Designing a nanobody against ribosomal silencing factor RsfS from Coxiellaceae

Target sequence: MMSNALVKIIINTMRKHDGLRINNFNTTILSTLADYIIICSAVSERHASTLANKIVWQMKQCGTLCFSVEGNAKSGWILIDFLDIIVHIMLPDVRNFYNLEELWSM

Starting binder, numbered sequentially rather than by an antibody scheme: QVQLQESGGGLVQAGGSLRLSCKASGITSPIPLATWYRQAPGKERELVALIIAPTLHLTVDSVKGRFTISRDNVQNTVYLEMNNLKPEDTAVYYCNAKTFEPRRNYWGQGTQVTVSS

A model of the two together, with the target as the first chain:
Amino acid sequence: MMSNALVKIIINTMRKHDGLRINNFNTTILSTLADYIIICSAVSERHASTLANKIVWQMKQCGTLCFSVEGNAKSGWILIDFLDIIVHIMLPDVRNFYNLEELWSM
Amino acid sequence: QVQLQESGGGLVQAGGSLRLSCKASGITSPIPLATWYRQAPGKERELVALIIAPTLHLTVDSVKGRFTISRDNVQNTVYLEMNNLKPEDTAVYYCNAKTFEPRRNYWGQGTQVTVSS
């Protein structure tokens, strides 16, 4: 399955489970191993865990296993590494502090 | 208290290599977001590379294939390996760390890199 189709699956999963402020970035202009970075906000630690679990499960059903899951809901930042696609789930205050989107948009 | 100290700058001939280090002291956990910036005389500070724990690292197009960012969580040190240096890479290089506990933004003092032709 092509990476852009997997990106749509991830975004749809985020929408279905009430992920907020969903953005995606094509990283072809940056030197990285990933092709896409997707970020959304969760309203709580439990919501962040739920989003992460639903995304991992849905991608597994599509034949894509995650390489790693880093961080945790308690820290307010979960990173899911699908190699070509990196997914960030962040609480709003954490997302605003690290401001990754400014770095990626250049 | 957290402090960042850059080192490894200096004068090098074009085509040469340098390895910059940014050592973080006073940190009890790995740095979630570390970045290298540079500022040449008369220019604005610009992003060079970043690393997000644990696996995501990015470099900007102008240094793609020449610079590599990495880190050592045991030593709490972030590195910028610079190869095939060009005169246009001449700048003061700054490291930045956004920590987790405390959630704070720290800057180093900078280290000068000068590339002669």

Every structure and binding effect here is inferred by computation, not observed.

Problem 1. Binder Leu33, in CDR1, rests against target Tyr98, Leu100 and Leu103. Is isoleucine in place of Leu33 predicted to make the binder less effective?

Solution. Yes, far less effective. No reliable pose emerges, perhaps because branching near the backbone fits poorly in this setting. The starting design remains the incumbent, the best so far.

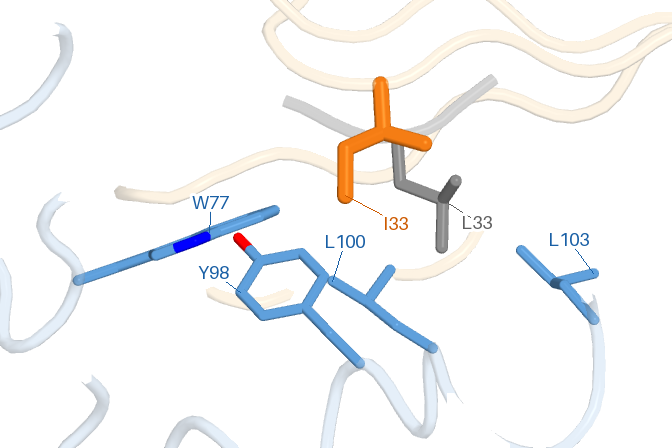
Isoleucine in place of Leu33 near target Tyr98, Leu100 and Leu103, with the old side chain gray, the new one orange and target residues blue. Here and below, any dashes link polar atoms that lie close in one sampled model; a bond that most other predictions lack is treated as absent in the text.

Problem 2. This trial puts tyrosine in place of Leu33, proline in place of Leu56 and isoleucine in place of Leu58. Leu33 meets the same target patch, while in CDR2 Leu56 touches target Ile86 and Leu58 touches target Leu30 and Thr32. Is predicted binding tighter or looser?

Solution. Much looser, and the incumbent stays. The placement is too uncertain to blame any one mutation.

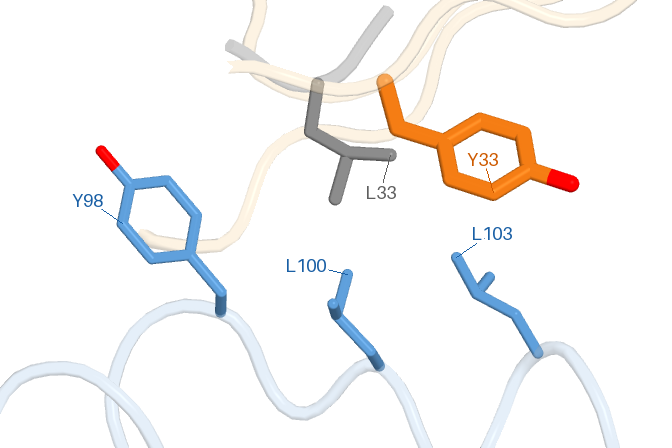
Tyrosine in place of Leu33, near target Tyr98, Leu100 and Leu103.

Problem 3. In CDR3, binder Phe100 touches target Ser75. Any predicted benefit from aspartate in place of Phe100?

Solution. No benefit, no harm, so the incumbent stays. Aspartate only grazes target Tyr98, and binder Pro32 leaves target Trp77. The ring apparently contributes little in this pose.

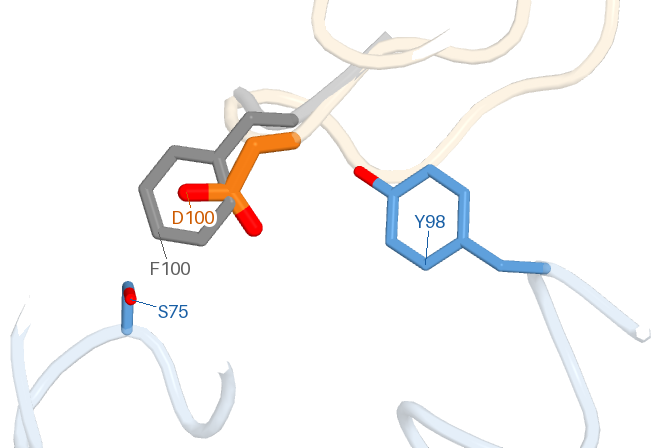
Aspartate in place of Phe100, near target Ser75 and Tyr98.

Problem 4. In CDR2, binder Ile52 lies against target Trp77 and Leu100. Does threonine in place of Ile52 improve predicted affinity?

Solution. No, it drops, and the incumbent stays. No dependable pose is found. Threonine may be too small to keep the old packing and too short to reach other partners.

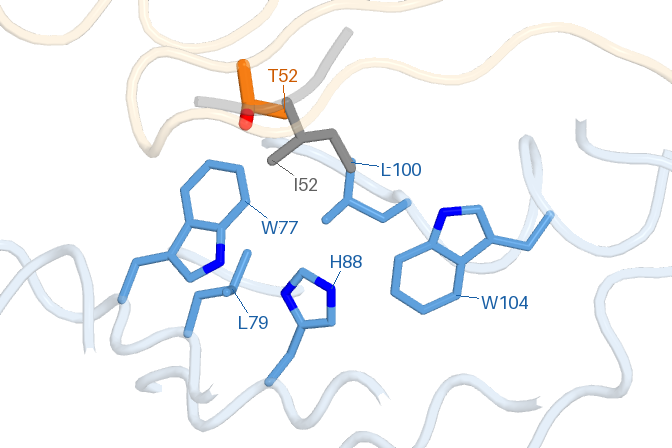
Threonine in place of Ile52, near target Trp77, His88, Leu100 and Trp104.

Problem 5. What would you expect from glutamate in place of Ile52, at that same contact with target Trp77 and Leu100?

Solution. Expect much stronger binding; this becomes the incumbent. Glutamate hydrogen-bonds to target His88 and Trp104 and leans on the latter. The binder shifts, gaining contacts from CDR2 to target Ile37, Phe67 and Asp81, while CDR1 leaves target Tyr98. The carboxylate probably anchors the loop by reaching ring NH groups within an otherwise greasy surface.

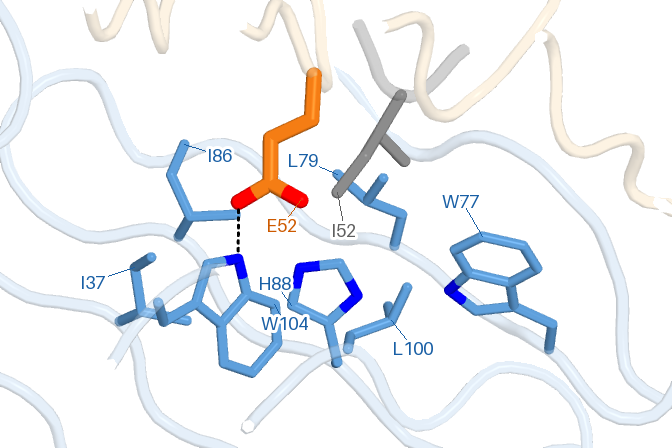
Glutamate in place of Ile52, near target Trp77, His88 and Trp104.

Problem 6. Take arginine in place of Pro54, arginine in place of His57 and glutamine in place of Asn105. Pro54 touches target Phe67 and Asp81, His57 touches target Leu33 and bonds through its backbone to target Ser31, and Asn105 in CDR3 meets target Tyr98. Does the modelled binder attach better?

Solution. Yes, better, and all three mutations enter the incumbent. Arg54 keeps target Phe67 and forms a backbone hydrogen bond to Asp81, which binder Thr55 releases. Arg57 and Gln105 make only glancing contact. Unlike proline, arginine has a backbone NH to donate, which may help, but the credit cannot be divided.

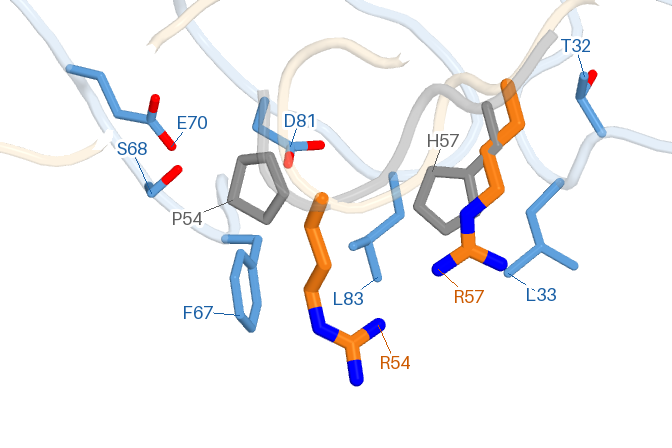
Arginine in place of both Pro54 and His57, near target Thr32, Leu33, Phe67 and Asp81.

Problem 7. The backbone of binder Arg104, in CDR3, hydrogen-bonds to target Tyr98. Is tyrosine in place of Arg104 predicted to make the binder less effective?

Solution. No, about equally effective, and the incumbent stays. The bond survives, presumably because it needs no particular side chain.

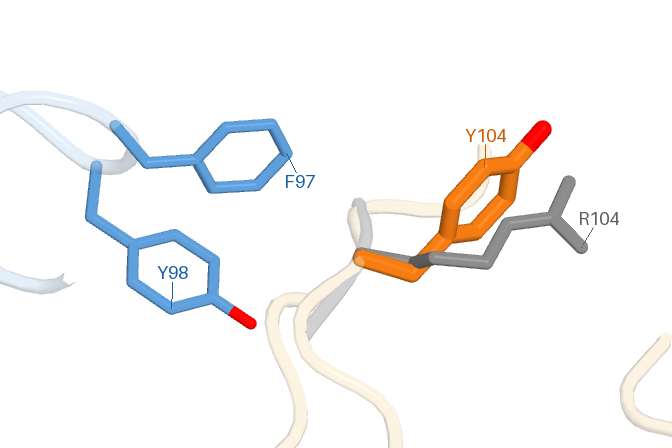
Tyrosine in place of Arg104, near target Phe97 and Tyr98.

Problem 8. Binder Glu52 touches and hydrogen-bonds to target His88 and Trp104. With leucine in place of Glu52, is predicted binding tighter or looser?

Solution. Far looser, so Glu52 stays. Leucine touches both rings and target Ile86 but forms neither bond, and contacts with target Asp81, Leu100 and Met106 lapse elsewhere. Filling the space seems a poor substitute for satisfying its polar groups.

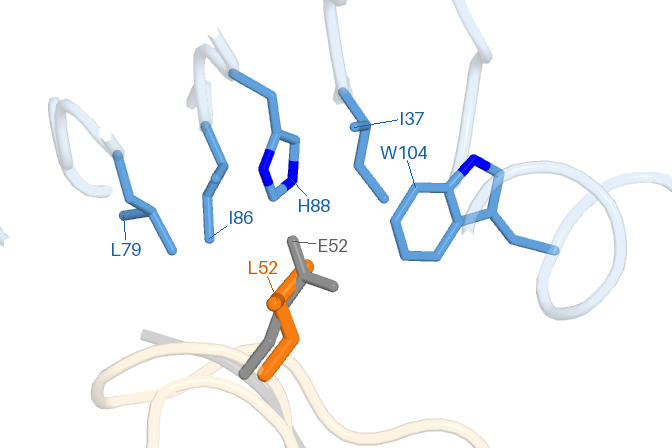
Leucine in place of Glu52, near target Ile86, His88 and Trp104.

Problem 9. Consider leucine in place of Arg54, phenylalanine in place of Leu56 and valine in place of Leu58. On the target, Arg54 engages Phe67 and Asp81, Leu56 touches Thr27, Ala34 and Ile37, and Leu58 touches Thr27 and Leu30. Any predicted benefit?

Solution. None; the set is a liability, and the incumbent stays. Leu54 moves to target Glu70, Phe56 meets target Ile37 and Ile86, and Val58 keeps only target Leu30. Binder Thr55 loses its hold on target Leu83, suggesting that the mutations together unseat CDR2.

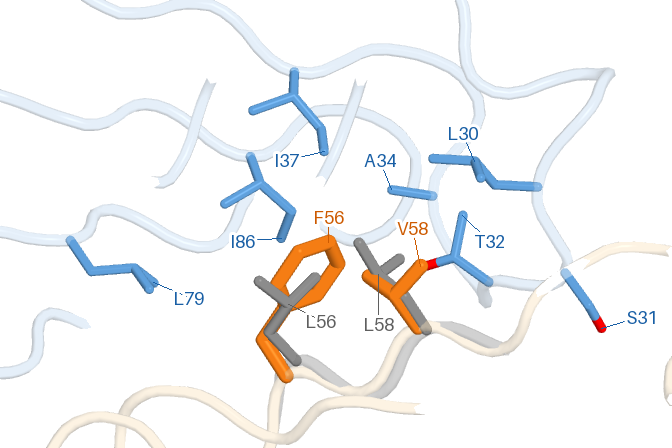
Phenylalanine in place of Leu56 and valine in place of Leu58, near target Leu30, Ile37 and Ile86, with the old binder overlaid on the new pose.

Problem 10. Binder Leu58 touches target Thr27 and Leu30, and Phe100 now lies against target Glu70, Gly71, Trp77 and Leu79. Do methionine in place of Leu58 and glutamate in place of Phe100 improve predicted affinity?

Solution. No, it drops, and the incumbent stays. The binder shifts: Met58 reaches target Ile37 and Trp104, Glu52 stops leaning on Trp104, and Glu100 merely brushes target Ser75 and Tyr98. Either a lost ring or an intruding methionine could be responsible.

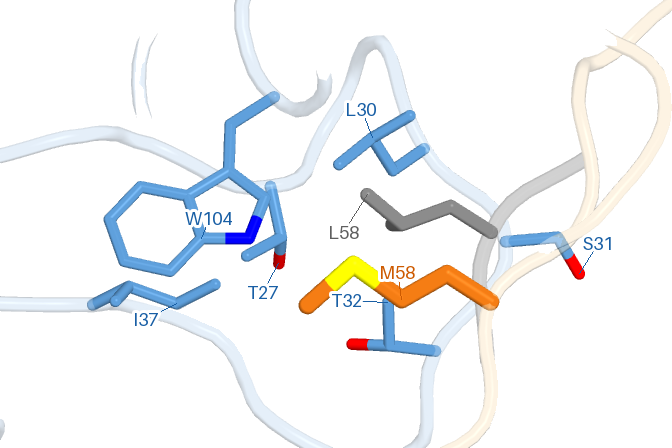
Methionine in place of Leu58, near target Leu30, Ile37 and Trp104.

Problem 11. Binder Thr55 touches target Leu33 and Leu83 and hydrogen-bonds to the latter's backbone; Leu58 and Phe100 sit as before. What would you expect from glutamate in place of Thr55, valine in place of Leu58 and tryptophan in place of Phe100?

Solution. Expect much weaker binding; the incumbent stays. In a shifted pose, Glu55 and Val58 hardly reach the target, and Trp100 meets target Ser75 and Trp77. Binder Arg54 gains a salt bridge to target Asp81, but Glu52 loses its bond to target His88, probably the more valuable link.

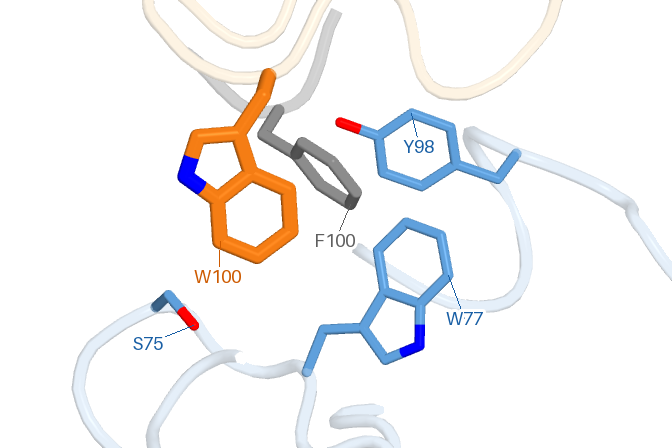
Tryptophan in place of Phe100, near target Ser75 and Trp77, with the old binder overlaid on the new pose.

Problem 12. Binder Leu33 touches target Leu100 and Leu103, and Leu58 touches target Thr27 and Leu30. With isoleucine in place of Leu33 and alanine in place of Leu58, does the modelled binder attach better?

Solution. Yes, better, and both join the incumbent. Ile33 meets target Trp77 and Leu100, and Ala58 keeps target Leu30. Binder Thr35, Glu52 and Arg54 gain target Leu103, Ile86 and Leu83, respectively. Less bulk may let the binder settle, though neither mutation is isolated. Isoleucine hurt in trial 1, so its effect appears to depend on context.

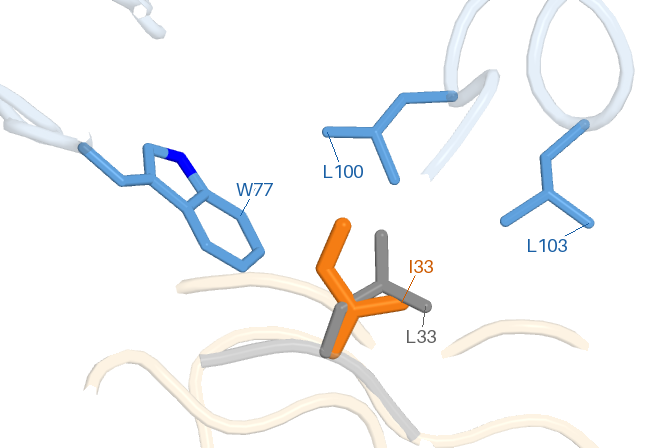
Isoleucine in place of Leu33, near target Trp77, Leu100 and Leu103.

Problem 13. Take methionine in place of Leu56, phenylalanine in place of Ala58 and serine in place of Arg103. Leu56 touches target Thr27 and Ala34, and Ala58 touches target Leu30. Arg103, in CDR3, forms a salt bridge with target Asp93 and lies along Val94, Phe97 and Tyr98. Is the binder predicted to become less effective?

Solution. Yes, less effective, and the incumbent stays. Met56 moves to target Ile37 and Ile86, and Phe58 spreads over target Thr27, Leu30, Ile37 and Met106. Ser103 loses the salt bridge and most of the packing, which may outweigh the added contact; crowding in CDR2 is also possible.

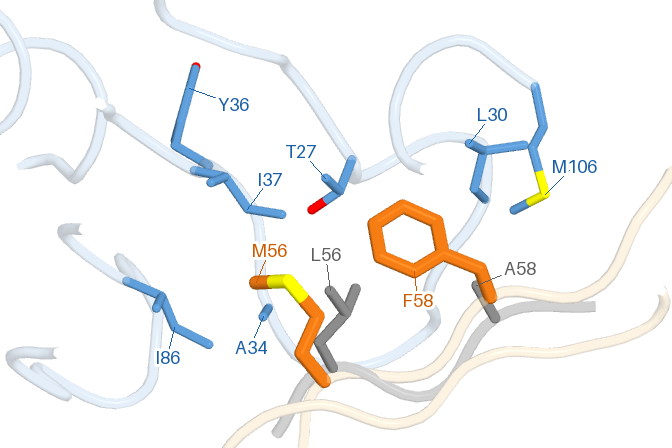
Methionine in place of Leu56 and phenylalanine in place of Ala58, near target Thr27, Leu30, Ile37 and Ile86.

Problem 14. In CDR2, binder Leu50 only skims target Leu103 and Trp104. With serine in place of Leu50, is predicted binding tighter or looser?

Solution. Looser, so Leu50 stays. Serine just brushes target Met106, while binder Glu52 and Ala53 leave target Ile86 and Arg54 leaves target Leu83. Its own contacts explain little; leucine may support the loop's shape.

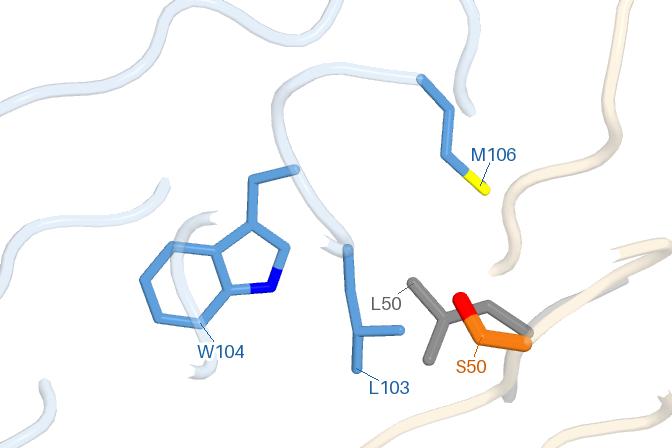
Serine in place of Leu50, near target Leu103, Trp104 and Met106.

Problem 15. Binder Arg54 rests on target Phe67 and Leu83, its backbone bonded to target Asp81. Any predicted benefit from glycine in place of Arg54?

Solution. None; it is a liability, and Arg54 stays. Glycine makes no lasting contact, although binder Thr55 takes up a bond to target Asp81. Lost packing and a floppier loop are plausible causes.

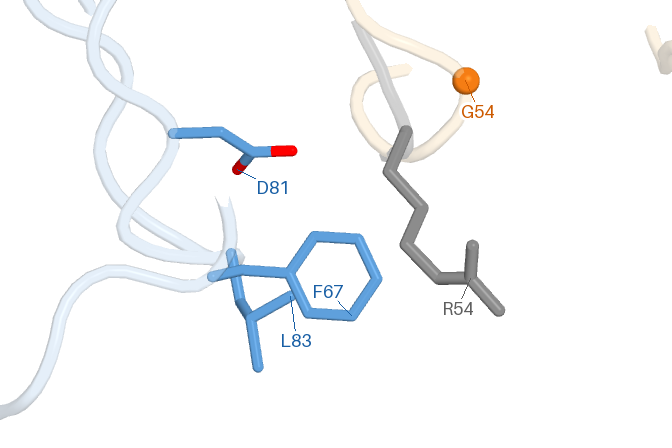
Glycine in place of Arg54, near target Phe67, Asp81 and Leu83.

Problem 16. Binder Ile33 touches target Trp77 and Leu100, while CDR3's Thr99 and Arg104 bond to target Tyr98 through their backbones. Do leucine in place of Ile33, tyrosine in place of Thr99 and serine in place of Arg104 improve predicted affinity?

Solution. No, it holds steady, and the incumbent stays. Both backbone bonds persist, and Leu33 trades target Trp77 for Leu103. This hints that alanine mattered more than isoleucine in trial 12.

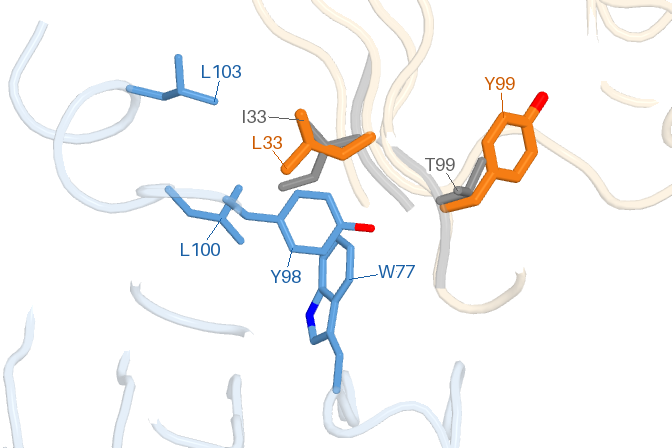
Leucine in place of Ile33 and tyrosine in place of Thr99, near target Trp77, Tyr98, Leu100 and Leu103.

Problem 17. Binder Glu52 bonds to target His88 and Trp104 and touches Ile86, while Arg57 grazes target Leu30, Ser31 and Thr32. What would you expect from valine in place of Glu52 and lysine in place of Arg57?

Solution. Expect far weaker binding; the incumbent stays. Lysine grazes the same residues, but valine keeps only a contact with target Trp104, and binder Arg54 loses its bond to target Asp81. Given trial 8, the missing carboxylate is the likely cause.

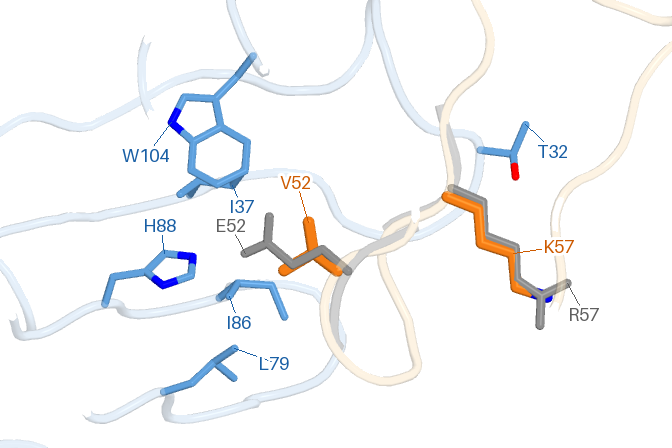
Valine in place of Glu52 and lysine in place of Arg57, near target Thr32, His88 and Trp104.

Problem 18. Binder Arg104 still bonds through its backbone to target Tyr98. With threonine in place of Arg104, does the modelled binder attach better?

Solution. No, about as before, and the incumbent stays. The bond persists, again suggesting that this side chain matters little.

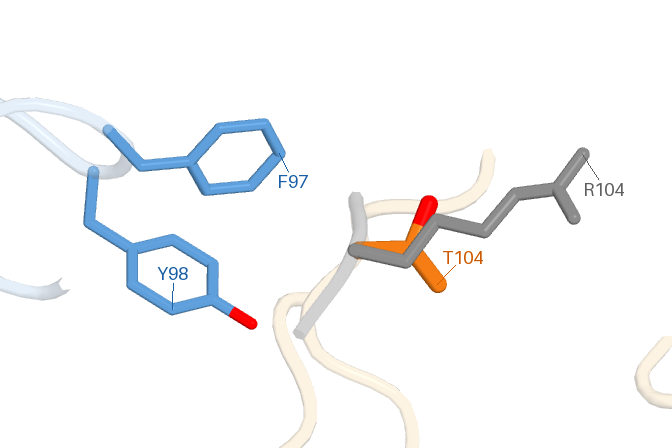
Threonine in place of Arg104, near target Phe97 and Tyr98.

Problem 19. Take valine in place of Ile33, lysine in place of Arg103 and methionine in place of Gln105. On the target, Ile33 touches Trp77 and Leu100, Arg103 pairs with Asp93 and lies along Val94, Phe97 and Tyr98, and Gln105 skims those last two. Is the binder predicted to become less effective?

Solution. No, about equally effective, and the incumbent stays. Valine and lysine preserve the old contacts, salt bridge included, as their similar chemistry would suggest. Methionine settles against target Phe97 and Tyr98 with no net gain.

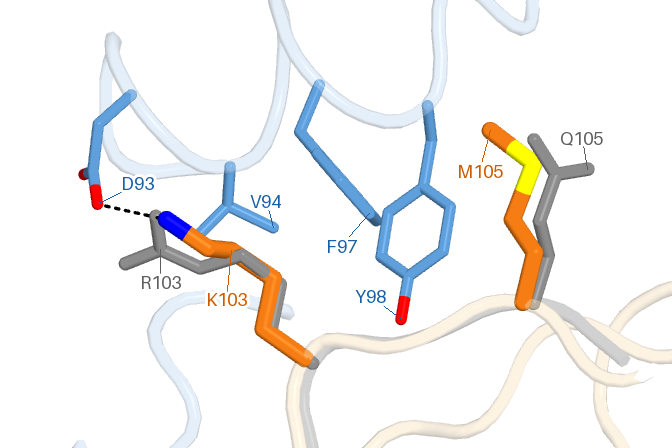
Lysine in place of Arg103 and methionine in place of Gln105, near target Asp93, Val94, Phe97 and Tyr98.

The best design comes from trial 12 and is predicted to bind far better than the start, with a confidently modelled interface. It carries Ile33, Glu52, Arg54, Arg57, Ala58 and Gln105.

Final sequence: QVQLQESGGGLVQAGGSLRLSCKASGITSPIPIATWYRQAPGKERELVALIEARTLRATVDSVKGRFTISRDNVQNTVYLEMNNLKPEDTAVYYCNAKTFEPRRQYWGQGTQVTVSS

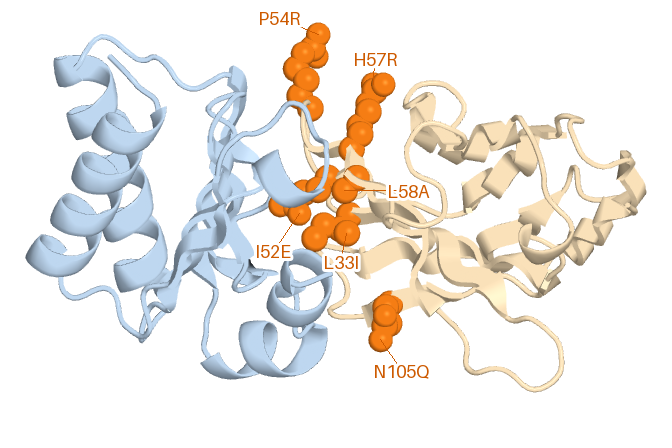
The whole final complex, with the target pale blue, the binder pale orange and side chains that differ from the start as orange spheres.

Above all, the predictions favor glutamate at binder position 52, hydrogen-bonded to target His88 and Trp104. Around it they favor Leu50, Arg54 against target Phe67 and Leu83, Thr55 bonded to the backbone of target Leu83, and Leu56 against target Thr27 and Ala34. A small residue seems to suit position 58, beside target Leu30, and an aliphatic one suits position 33, beside target Leu100.

In CDR3, the predictions favor keeping Phe100 against target Trp77 and Leu79, and a long, positive side chain at 103 for target Asp93, though both conclusions rest on combined mutations. Position 104, and probably 99, can vary because the backbone does the bonding to target Tyr98. They disfavor purely hydrophobic or short residues at 52, serine at 50, glycine at 54, and combinations that add contacts while displacing Glu52.